# Shaping a nanobody against ribose-5-phosphate isomerase

A surface that mixes oily and charged side chains poses two problems for a binder: it must cover the hydrophobic groups closely, and it must offer partners to any charges it shields from water. The site studied here, on ribose-5-phosphate isomerase from Clostridiaceae, was such a surface, with leucines and aromatic rings set among charged residues on helices. The binder was a 122-residue nanobody. All structures and binding outcomes below were predicted by computer, and none was measured.

Target sequence, possibly one domain of the protein: MSIEEKYELIIRAICEVKGIEKDDIFTILKDNNCKYLLFLMMRKYKCNYTDRVKEKLNINNNRTINTNLKKAKEKFLINRDFRETYFEISNLVQNEIKKTGEKIS

Starting nanobody: QVQLVESGGGLVQAGGSLRLSCAASGSSFRILLTGWYRQAPGKQRELVAVIVPDILTKYADSVEGRSTISSDNAKNTVYLQLSSLKPEDTAVYYCNAETRDLYGSGGSEDYWGQGTQVTVSS

Modelled complex:
Amino acid sequence: MSIEEKYELIIRAICEVKGIEKDDIFTILKDNNCKYLLFLMMRKYKCNYTDRVKEKLNINNNRTINTNLKKAKEKFLINRDFRETYFEISNLVQNEIKKTGEKIS
Amino acid sequence: QVQLVESGGGLVQAGGSLRLSCAASGSSFRILLTGWYRQAPGKQRELVAVIVPDILTKYADSVEGRSTISSDNAKNTVYLQLSSLKPEDTAVYYCNAETRDLYGSGGSEDYWGQGTQVTVSS
Repeated sequence: MSIEEKYELIIRAICEVKGIEKDDIFTILKDNNCKYLLFLMMRKYKCNYTDRVKEKLNINNNRTINTNLKKAKEKFLINRDFRETYFEISNLVQNEIKKTGEKIS
Repeated sequence: QVQLVESGGGLVQAGGSLRLSCAASGSSFRILLTGWYRQAPGKQRELVAVIVPDILTKYADSVEGRSTISSDNAKNTVYLQLSSLKPEDTAVYYCNAETRDLYGSGGSEDYWGQGTQVTVSS
């Protein structure tokens, strides 16, 4: 599965679970909880930050990635509802991978 | 329903090491987060270390650099390696796991082990 395919699957899964318009990256980036879920999912599925992905996410440097990931991990540690939402998104991504007959490594 | 069983505690001299284990058992569950806590006599229970497999680890300042939390997902077991032990590390060490039922749509639940005593002599 390519980086772009992982990225698109993650975006769709977040939108589905959070009730956001399909593939609406702008709404994801405006909501800190959705944004934090995005950074955690990118890490979980080893979705690298290519130049194209960084452009779509309006990311100009790696410090932005690291800062958001740190905040996402802090939210994960203190908020049970956030952890449960993470689990729901992760299950949806994993189920879509199973439909393709391939396992994300 | 999930059960947690801690092991690996004991009496050790200052500067020594111990490896604590937390084995999870039960059916139809997923662990979201596992933490090690400790409680010394007369003190409040405090966090020692947290692991979410493949995502994050975090340590309390008091044990950072002297501890390593790790997991063996095949055995549903989490380990806490403590080294350079000090008398102030003397406490009952507890494992906590936040779990979710694989089949249910309800929220997550917390489970605690019985605790394992660590005693560090000077």

Numbering runs sequentially along each chain rather than by an antibody scheme. In the starting model, the nanobody's first binding loop, CDR1, lay against target Arg83 and Phe87. CDR2 covered a largely hydrophobic patch around target Phe76 and Leu77, while CDR3 made polar contacts with target Arg80, Arg83 and Glu84.

Every edit was made in the nanobody. Each variant was built from, and compared with, the best design so far, called the reference.

## p.Glu98Phe and p.Gly107Ser

The variant with p.Glu98Phe and p.Gly107Ser came out far behind in the prediction. In CDR3, Glu98 had formed salt bridges with target Arg80 and Arg83, whereas Gly107 only grazed target Glu84. A phenyl ring cannot balance two positive charges, which was the likelier problem. The variant could not be placed reliably on the target, so its new contacts were unknown.

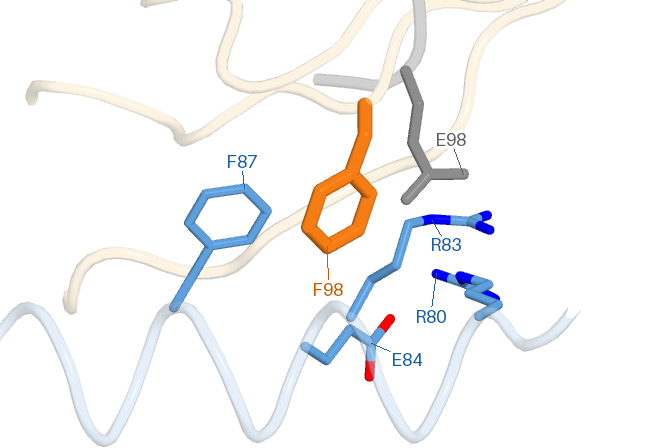
The p.Glu98Phe edit is shown near target Arg80, Arg83, Glu84 and Phe87, with the old side chain gray, the new one orange and target residues blue. Dashes in these pictures mark polar contacts in a single prediction; a bond that most other predictions lack is treated as absent in the text.

## p.Leu33Tyr, p.Val52Tyr, p.Gly107Ala and p.Ser108Gly

Combining p.Leu33Tyr, p.Val52Tyr, p.Gly107Ala and p.Ser108Gly put the design behind in the prediction. Binder Leu33 had rested on target Arg83, and binder Val52 on target Phe76, where two tyrosines may have been too bulky. Glycine at 108 also removed a hydroxyl that had hydrogen-bonded to target Arg80 and Glu84. No dependable binding geometry emerged to distinguish these explanations.

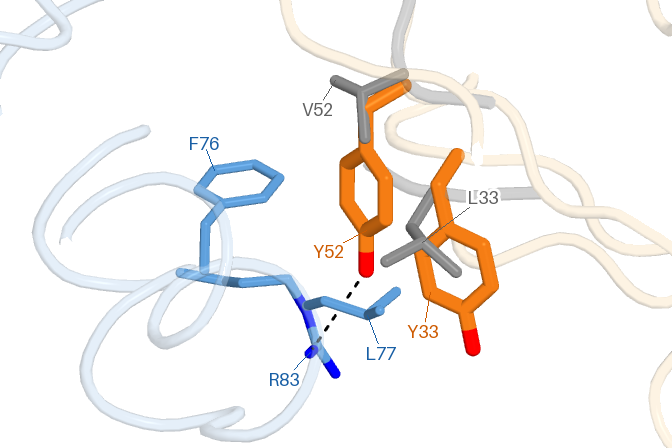
Edits p.Val52Tyr and p.Leu33Tyr appear beside target Phe76, Leu77 and Arg83.

## p.Leu33Glu and p.Ile55Glu

With p.Leu33Glu and p.Ile55Glu, the prediction placed the variant far behind. Acids might seem suitable, since binder Leu33 touched target Arg83 and the backbone of Ile55 bonded to target Arg43. Both side chains, however, had been making packing contacts, Ile55 with target Tyr86. The pose was uncertain, but the cost of stripping water from two carboxylates offered a plausible explanation.

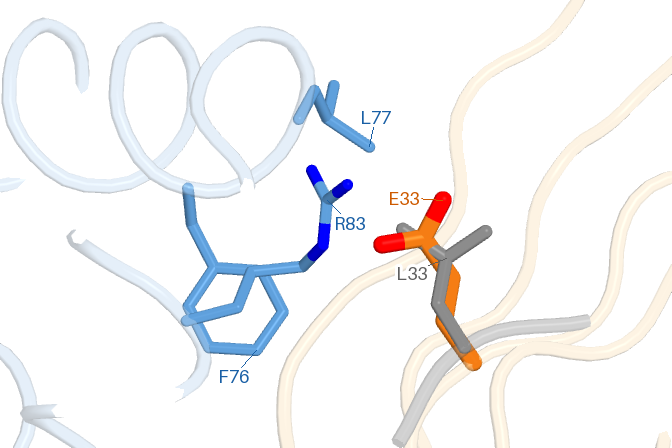
Laid onto the reference pose, p.Leu33Glu is drawn with target Phe76, Leu77 and Arg83.

## p.Ile55Val and p.Ser108Gly

The pair p.Ile55Val and p.Ser108Gly came out behind in the prediction and gave no trustworthy complex. Valine offered one carbon fewer to target Tyr86, and glycine again removed the serine hydroxyl facing target Arg80 and Glu84. Either small deletion could have loosened the fit.

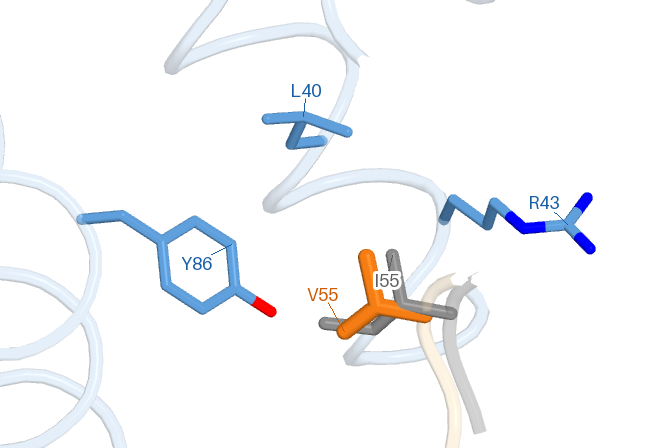
The p.Ile55Val edit is shown with target Leu40, Arg43 and Tyr86.

## p.Val50Phe, p.Lys58Met, p.Glu98Gln and p.Ser108Glu

A variant carrying p.Val50Phe, p.Lys58Met, p.Glu98Gln and p.Ser108Glu finished behind in the prediction. The first two edits altered CDR2 residues that had leaned on target Leu77. The others neutralized the binder's partner for target Arg80 and Arg83 and added an acid where target Glu84 might repel it. With the docking unresolved, none could be singled out.

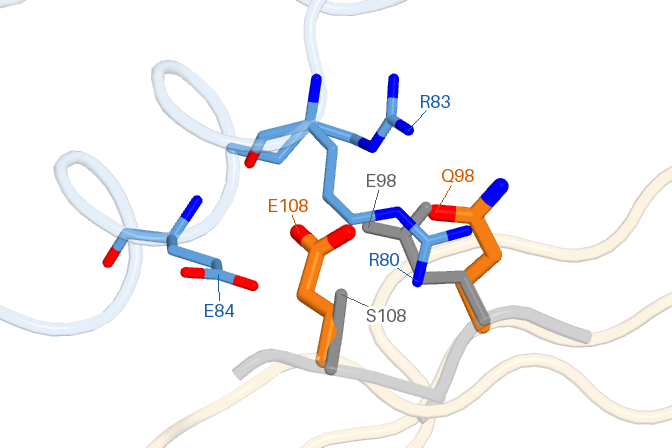
Edits p.Ser108Glu and p.Glu98Gln are overlaid on the reference pose near target Arg80, Arg83 and Glu84.

## p.Arg30Gly, p.Leu33Val, p.Leu56Tyr and p.Glu98Arg

Together, p.Arg30Gly, p.Leu33Val, p.Leu56Tyr and p.Glu98Arg came out behind in the prediction. The CDR1 edits trimmed side chains that had met target Phe87 and Arg83. Tyrosine enlarged binder position 56, which had fitted against target Lys73, Phe76 and Leu77, and Arg98 brought positive charge toward two target arginines. Repulsion was a reasonable suspect, although no firm pose supported it.

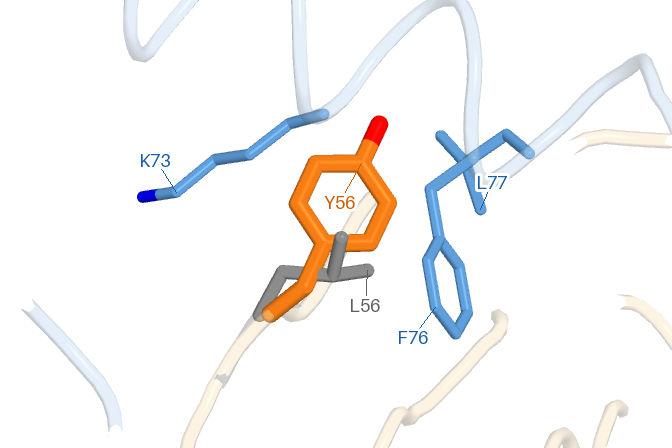
The p.Leu56Tyr edit, superimposed on the reference pose, is shown with target Lys73, Phe76 and Leu77.

## p.Arg30Lys, p.Leu56Asn and p.Gly107Ile

The prediction left p.Arg30Lys, p.Leu56Asn and p.Gly107Ile behind the reference, without a clear binding mode. Lysine preserved the charge at binder position 30, but asparagine put a polar amide where leucine had met target Phe76 and Leu77. Isoleucine at 107 may also have restricted a CDR3 backbone that glycine had left flexible.

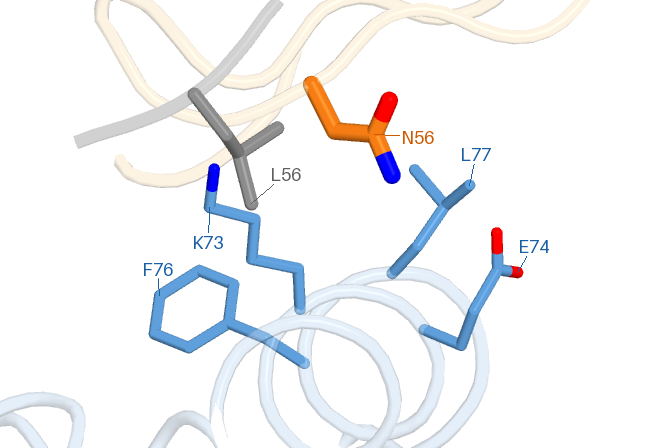
The p.Leu56Asn edit appears among target Lys73, Glu74, Phe76 and Leu77.

## p.Arg30Val, p.Leu56Ala and p.Glu98Asp

Introducing p.Arg30Val, p.Leu56Ala and p.Glu98Asp set the variant behind in the prediction. All three shortened contacting side chains, and valine could not reproduce the hydrogen bond from binder Arg30 to target Asn91. Aspartate kept the charge at 98 but, being one methylene shorter, may not have reached both target arginines. The complex was too uncertain to tell.

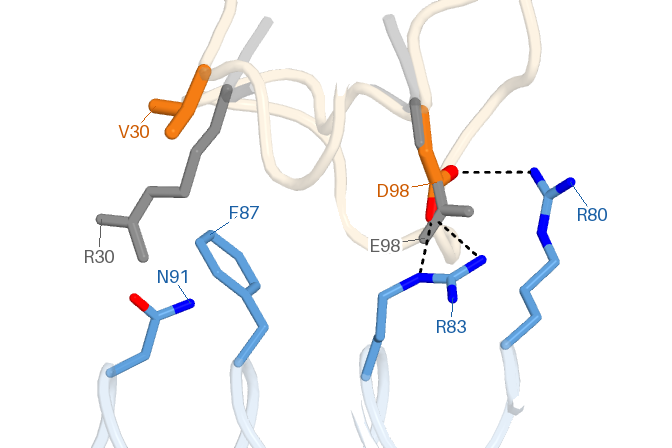
Edits p.Glu98Asp and p.Arg30Val are drawn with target Arg80, Arg83, Phe87 and Asn91.

## p.Arg30Val, p.Leu32Trp and p.Arg100Ile

The combination of p.Arg30Val, p.Leu32Trp and p.Arg100Ile also came out behind in the prediction. All three original binder residues had packed against target Phe87. Hydrophobic replacements suit a phenyl ring in principle, yet these yielded no convincing arrangement. Shape may have been the obstacle, particularly for the broad tryptophan ring.

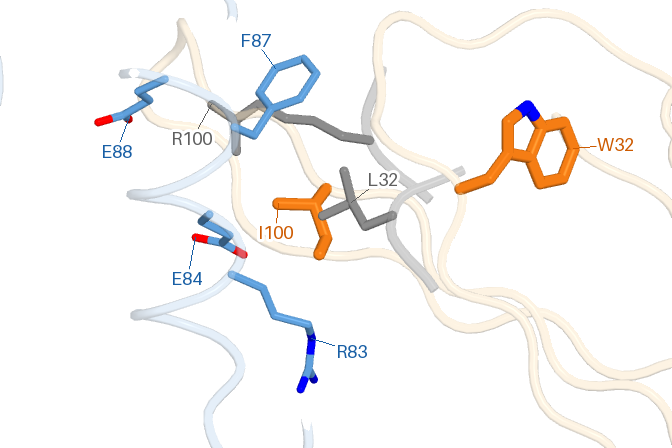
Mapped onto the reference pose, p.Arg100Ile and p.Leu32Trp are shown near target Arg83, Glu84, Phe87 and Glu88.

## p.Arg30Ile, p.Val52Ala, p.Glu98Asp and p.Arg100Met

With p.Arg30Ile, p.Val52Ala, p.Glu98Asp and p.Arg100Met, the design fell behind in the prediction and its placement was doubtful. Two binder arginines beside target Phe87 became hydrophobic, and the side chain facing target Phe76 shrank. The shortened acid at 98, shared with an earlier variant that trailed, was again a possible cause. The starting design remained the reference.

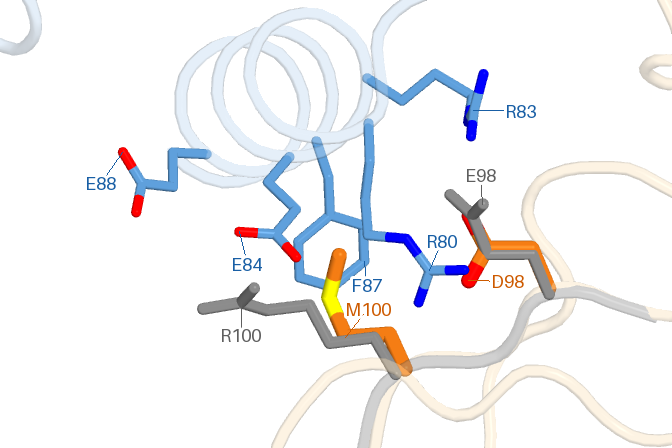
Edits p.Glu98Asp and p.Arg100Met are placed on the reference pose beside target Arg80, Arg83, Glu84, Phe87 and Glu88.

## p.Arg30Ile and p.Arg100Lys

The variant with p.Arg30Ile and p.Arg100Lys came out ahead in the prediction. Binder Ile30 kept the packing against target Phe87 but gave up the hydrogen bond to target Asn91, while Lys100 made no persistent target contact. A compact hydrocarbon may have suited the ring better than a flexible, charged arginine, though no added contact explained the gain. Ile30 had also appeared in the preceding variant, so its presence alone guaranteed nothing. Both edits were carried forward.

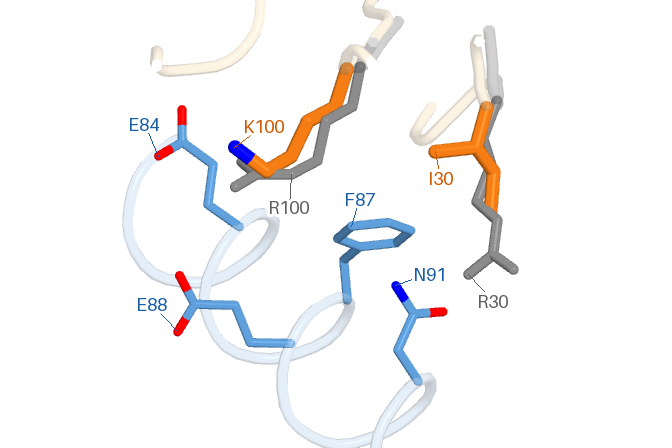
Edits p.Arg30Ile and p.Arg100Lys are shown with target Glu84, Phe87, Glu88 and Asn91.

## p.Leu32Tyr, p.Val52Ala and p.Leu56Ala

Adding p.Leu32Tyr, p.Val52Ala and p.Leu56Ala moved the design far ahead in the prediction. Binder Leu32 had packed only on target Phe87. Tyrosine reached target Arg83, Glu84 and Phe87 and hydrogen-bonded to Glu84, its ring and hydroxyl matching this mixed surface.

In CDR2, Ala52 still touched target Phe76, and Ala56 still touched target Lys73 and Leu77. Binder Asp54 gained a backbone hydrogen bond to target Arg43, suggesting that smaller side chains let the loop settle differently. Packing was lost between binder Lys58 and target Leu77, and between binder Ser108 and target Glu84. Each alanine had earlier appeared in a variant that trailed, so credit belonged to the combination, which became the reference.

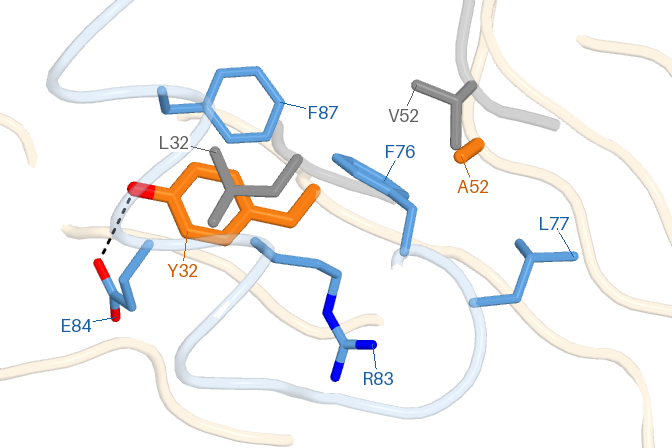
Edits p.Leu32Tyr and p.Val52Ala appear against target Phe76, Leu77, Arg83, Glu84 and Phe87.

## p.Ala56Phe and p.Thr57Met

The edits p.Ala56Phe and p.Thr57Met came out far behind in the prediction. Binder Phe56 added target Phe76 to its contacts, but Met57 lost threonine's faint touch on target Leu77, and the backbone bond from binder Asp54 to target Arg43 disappeared. The added bulk may have displaced CDR2, outweighing the extra packing.

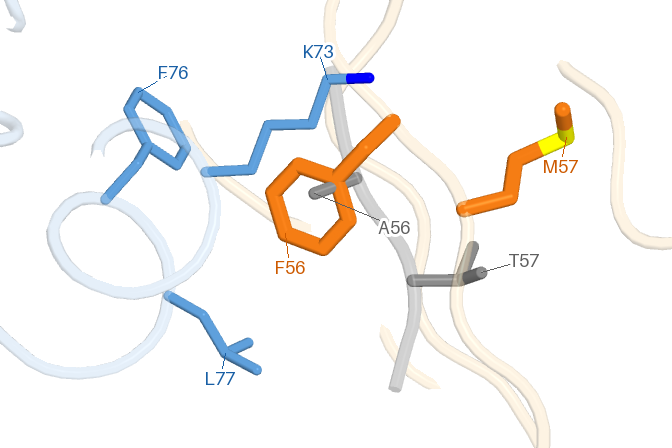
Edits p.Ala56Phe and p.Thr57Met are drawn with target Lys73, Phe76 and Leu77.

## p.Thr34Val, p.Lys58Arg, p.Thr99Val and p.Asp110Met

The set p.Thr34Val, p.Lys58Arg, p.Thr99Val and p.Asp110Met finished ahead in the prediction. Binder positions 34 and 99 had no lasting target contact before or after, and Arg58 only brushed target Leu77, as lysine had. Met110 gave up a salt bridge to target Arg80, while the unedited binder Leu33 gained packing on target Phe76. The direct contacts explained little, although the valines may have helped support the loops. All four edits entered the reference.

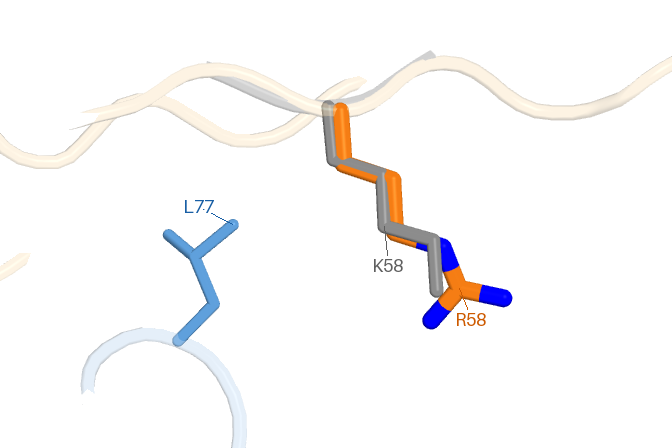
The p.Lys58Arg edit is shown beside target Leu77.

## p.Tyr32Leu and p.Ala52Gly

Pairing p.Tyr32Leu with p.Ala52Gly dropped the variant far behind in the prediction. Leucine retained only target Phe87 from tyrosine's contacts, and glycine merely skimmed target Phe76 and Leu77. Binder Glu98 now packed against target Arg80 without forming a salt bridge. Both edits appeared to remove useful surface, even if the loss at 52 was just one methyl group.

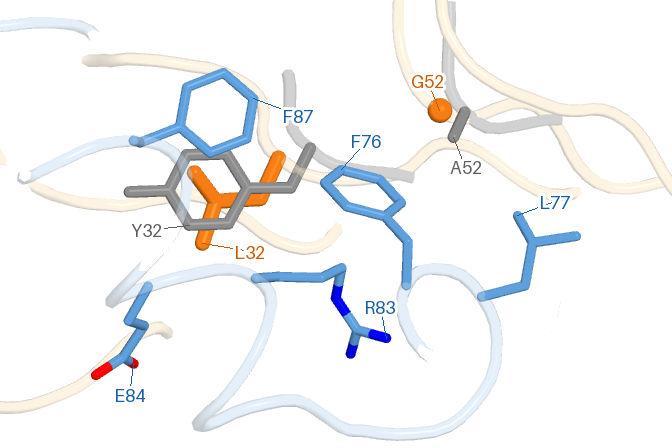
Edits p.Tyr32Leu and p.Ala52Gly are shown with target Phe76, Leu77, Arg83, Glu84 and Phe87.

## p.Tyr32Lys and p.Asp54Gly

In the prediction, p.Tyr32Lys with p.Asp54Gly came out far behind. Binder Lys32 formed a salt bridge with target Glu84 and still touched target Phe87, and Gly54 kept the backbone bond to target Arg43. However, binder Leu33 lost its packing on target Phe76 and Arg83. Binder Glu98 lost its bridge to target Arg80 and lay near the like-charged Glu84. The new ion pair apparently could not repay this wider disruption.

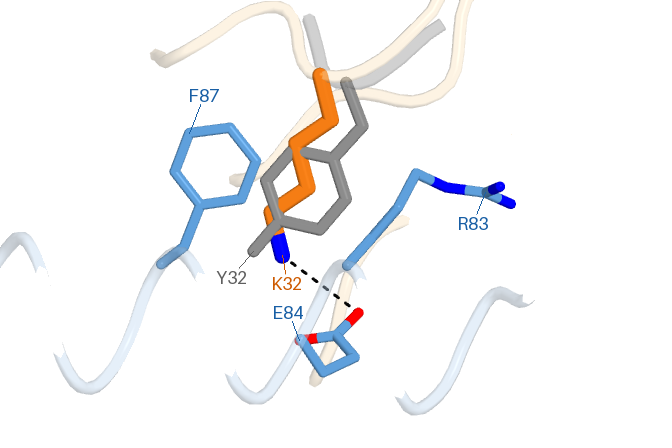
The p.Tyr32Lys edit appears near target Arg83, Glu84 and Phe87.

## p.Tyr32Lys and p.Leu33Ala

The variant combining p.Tyr32Lys and p.Leu33Ala landed far behind in the prediction. Lysine again paired with target Glu84, while alanine reduced leucine's packing on target Phe76, Leu77 and Arg83 to a glancing contact with Arg83. Target Arg80 lost both its salt bridge to binder Glu98 and its hydrogen bond to the Ser108 side chain. Every variant that removed Tyr32 had broken that bridge, suggesting that the tyrosine helped organize the neighboring charges.

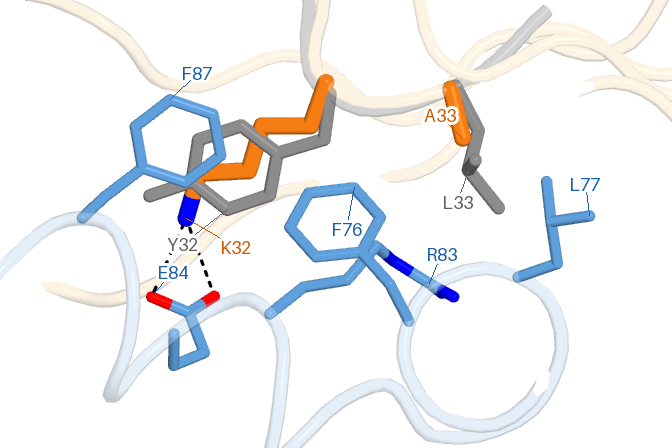
Edits p.Tyr32Lys and p.Leu33Ala are drawn against target Phe76, Leu77, Arg83, Glu84 and Phe87.

## p.Arg58Leu and p.Glu98Arg

With p.Arg58Leu and p.Glu98Arg, the design came out far behind in the prediction. Binder position 58 remained in marginal contact with target Leu77, but Arg98 exchanged two salt bridges for a like-charge approach to target Arg83. Binder Tyr32 lost its hold on target Glu84, and Leu33 left target Phe76, although Lys100 gained packing on target Phe87. Charge reversal was the likelier cause, consistent with every other replacement of Glu98.

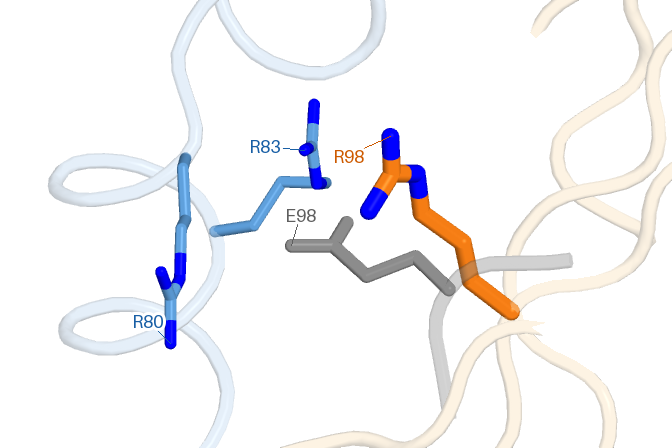
The p.Glu98Arg edit is shown with target Arg80 and Arg83.

## The resulting design and what the target favored

The best design was the reference established by p.Thr34Val, p.Lys58Arg, p.Thr99Val and p.Asp110Met. It also retained p.Arg30Ile, p.Arg100Lys, p.Leu32Tyr, p.Val52Ala and p.Leu56Ala. It came out far ahead of the start in the prediction, with a confidently modelled interface.

Final nanobody: QVQLVESGGGLVQAGGSLRLSCAASGSSFIIYLVGWYRQAPGKQRELVAVIAPDIATRYADSVEGRSTISSDNAKNTVYLQLSSLKPEDTAVYYCNAEVKDLYGSGGSEMYWGQGTQVTVSS

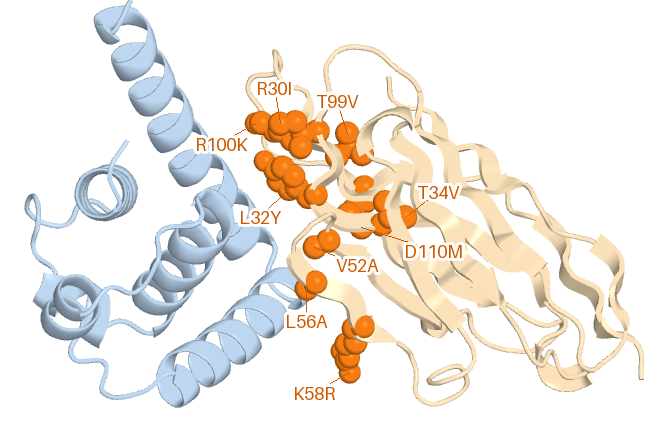
The whole final complex is shown with the target pale blue, the binder pale orange and side chains that differ from the start as orange spheres.

Because no edit was tested alone, the preferences at individual positions remained inferences. Around target Arg80, Arg83 and Glu84, the predictions favored a glutamate at binder position 98 to bridge both arginines and a serine at 108 for hydrogen bonding. A second acid at 110 was dispensable. In CDR1, they favored tyrosine at 32 to span target Arg83, Glu84 and Phe87, with isoleucine at 30 against Phe87 and leucine at 33 reaching Phe76, Leu77 and Arg83.

Over target Phe76 and Leu77, the predictions favored compact hydrophobic side chains in CDR2: valine at 50 and, alongside Tyr32, alanines at 52 and 56. Binder Ile55 covered target Phe76 and Tyr86, and the backbone at 54 bonded to target Arg43. The predictions argued against bulky rings at binder positions 52 and 56, glycine at 52 or 108, acids at 33 and 55, trading Tyr32 for leucine or lysine, and any of the tested replacements for Glu98.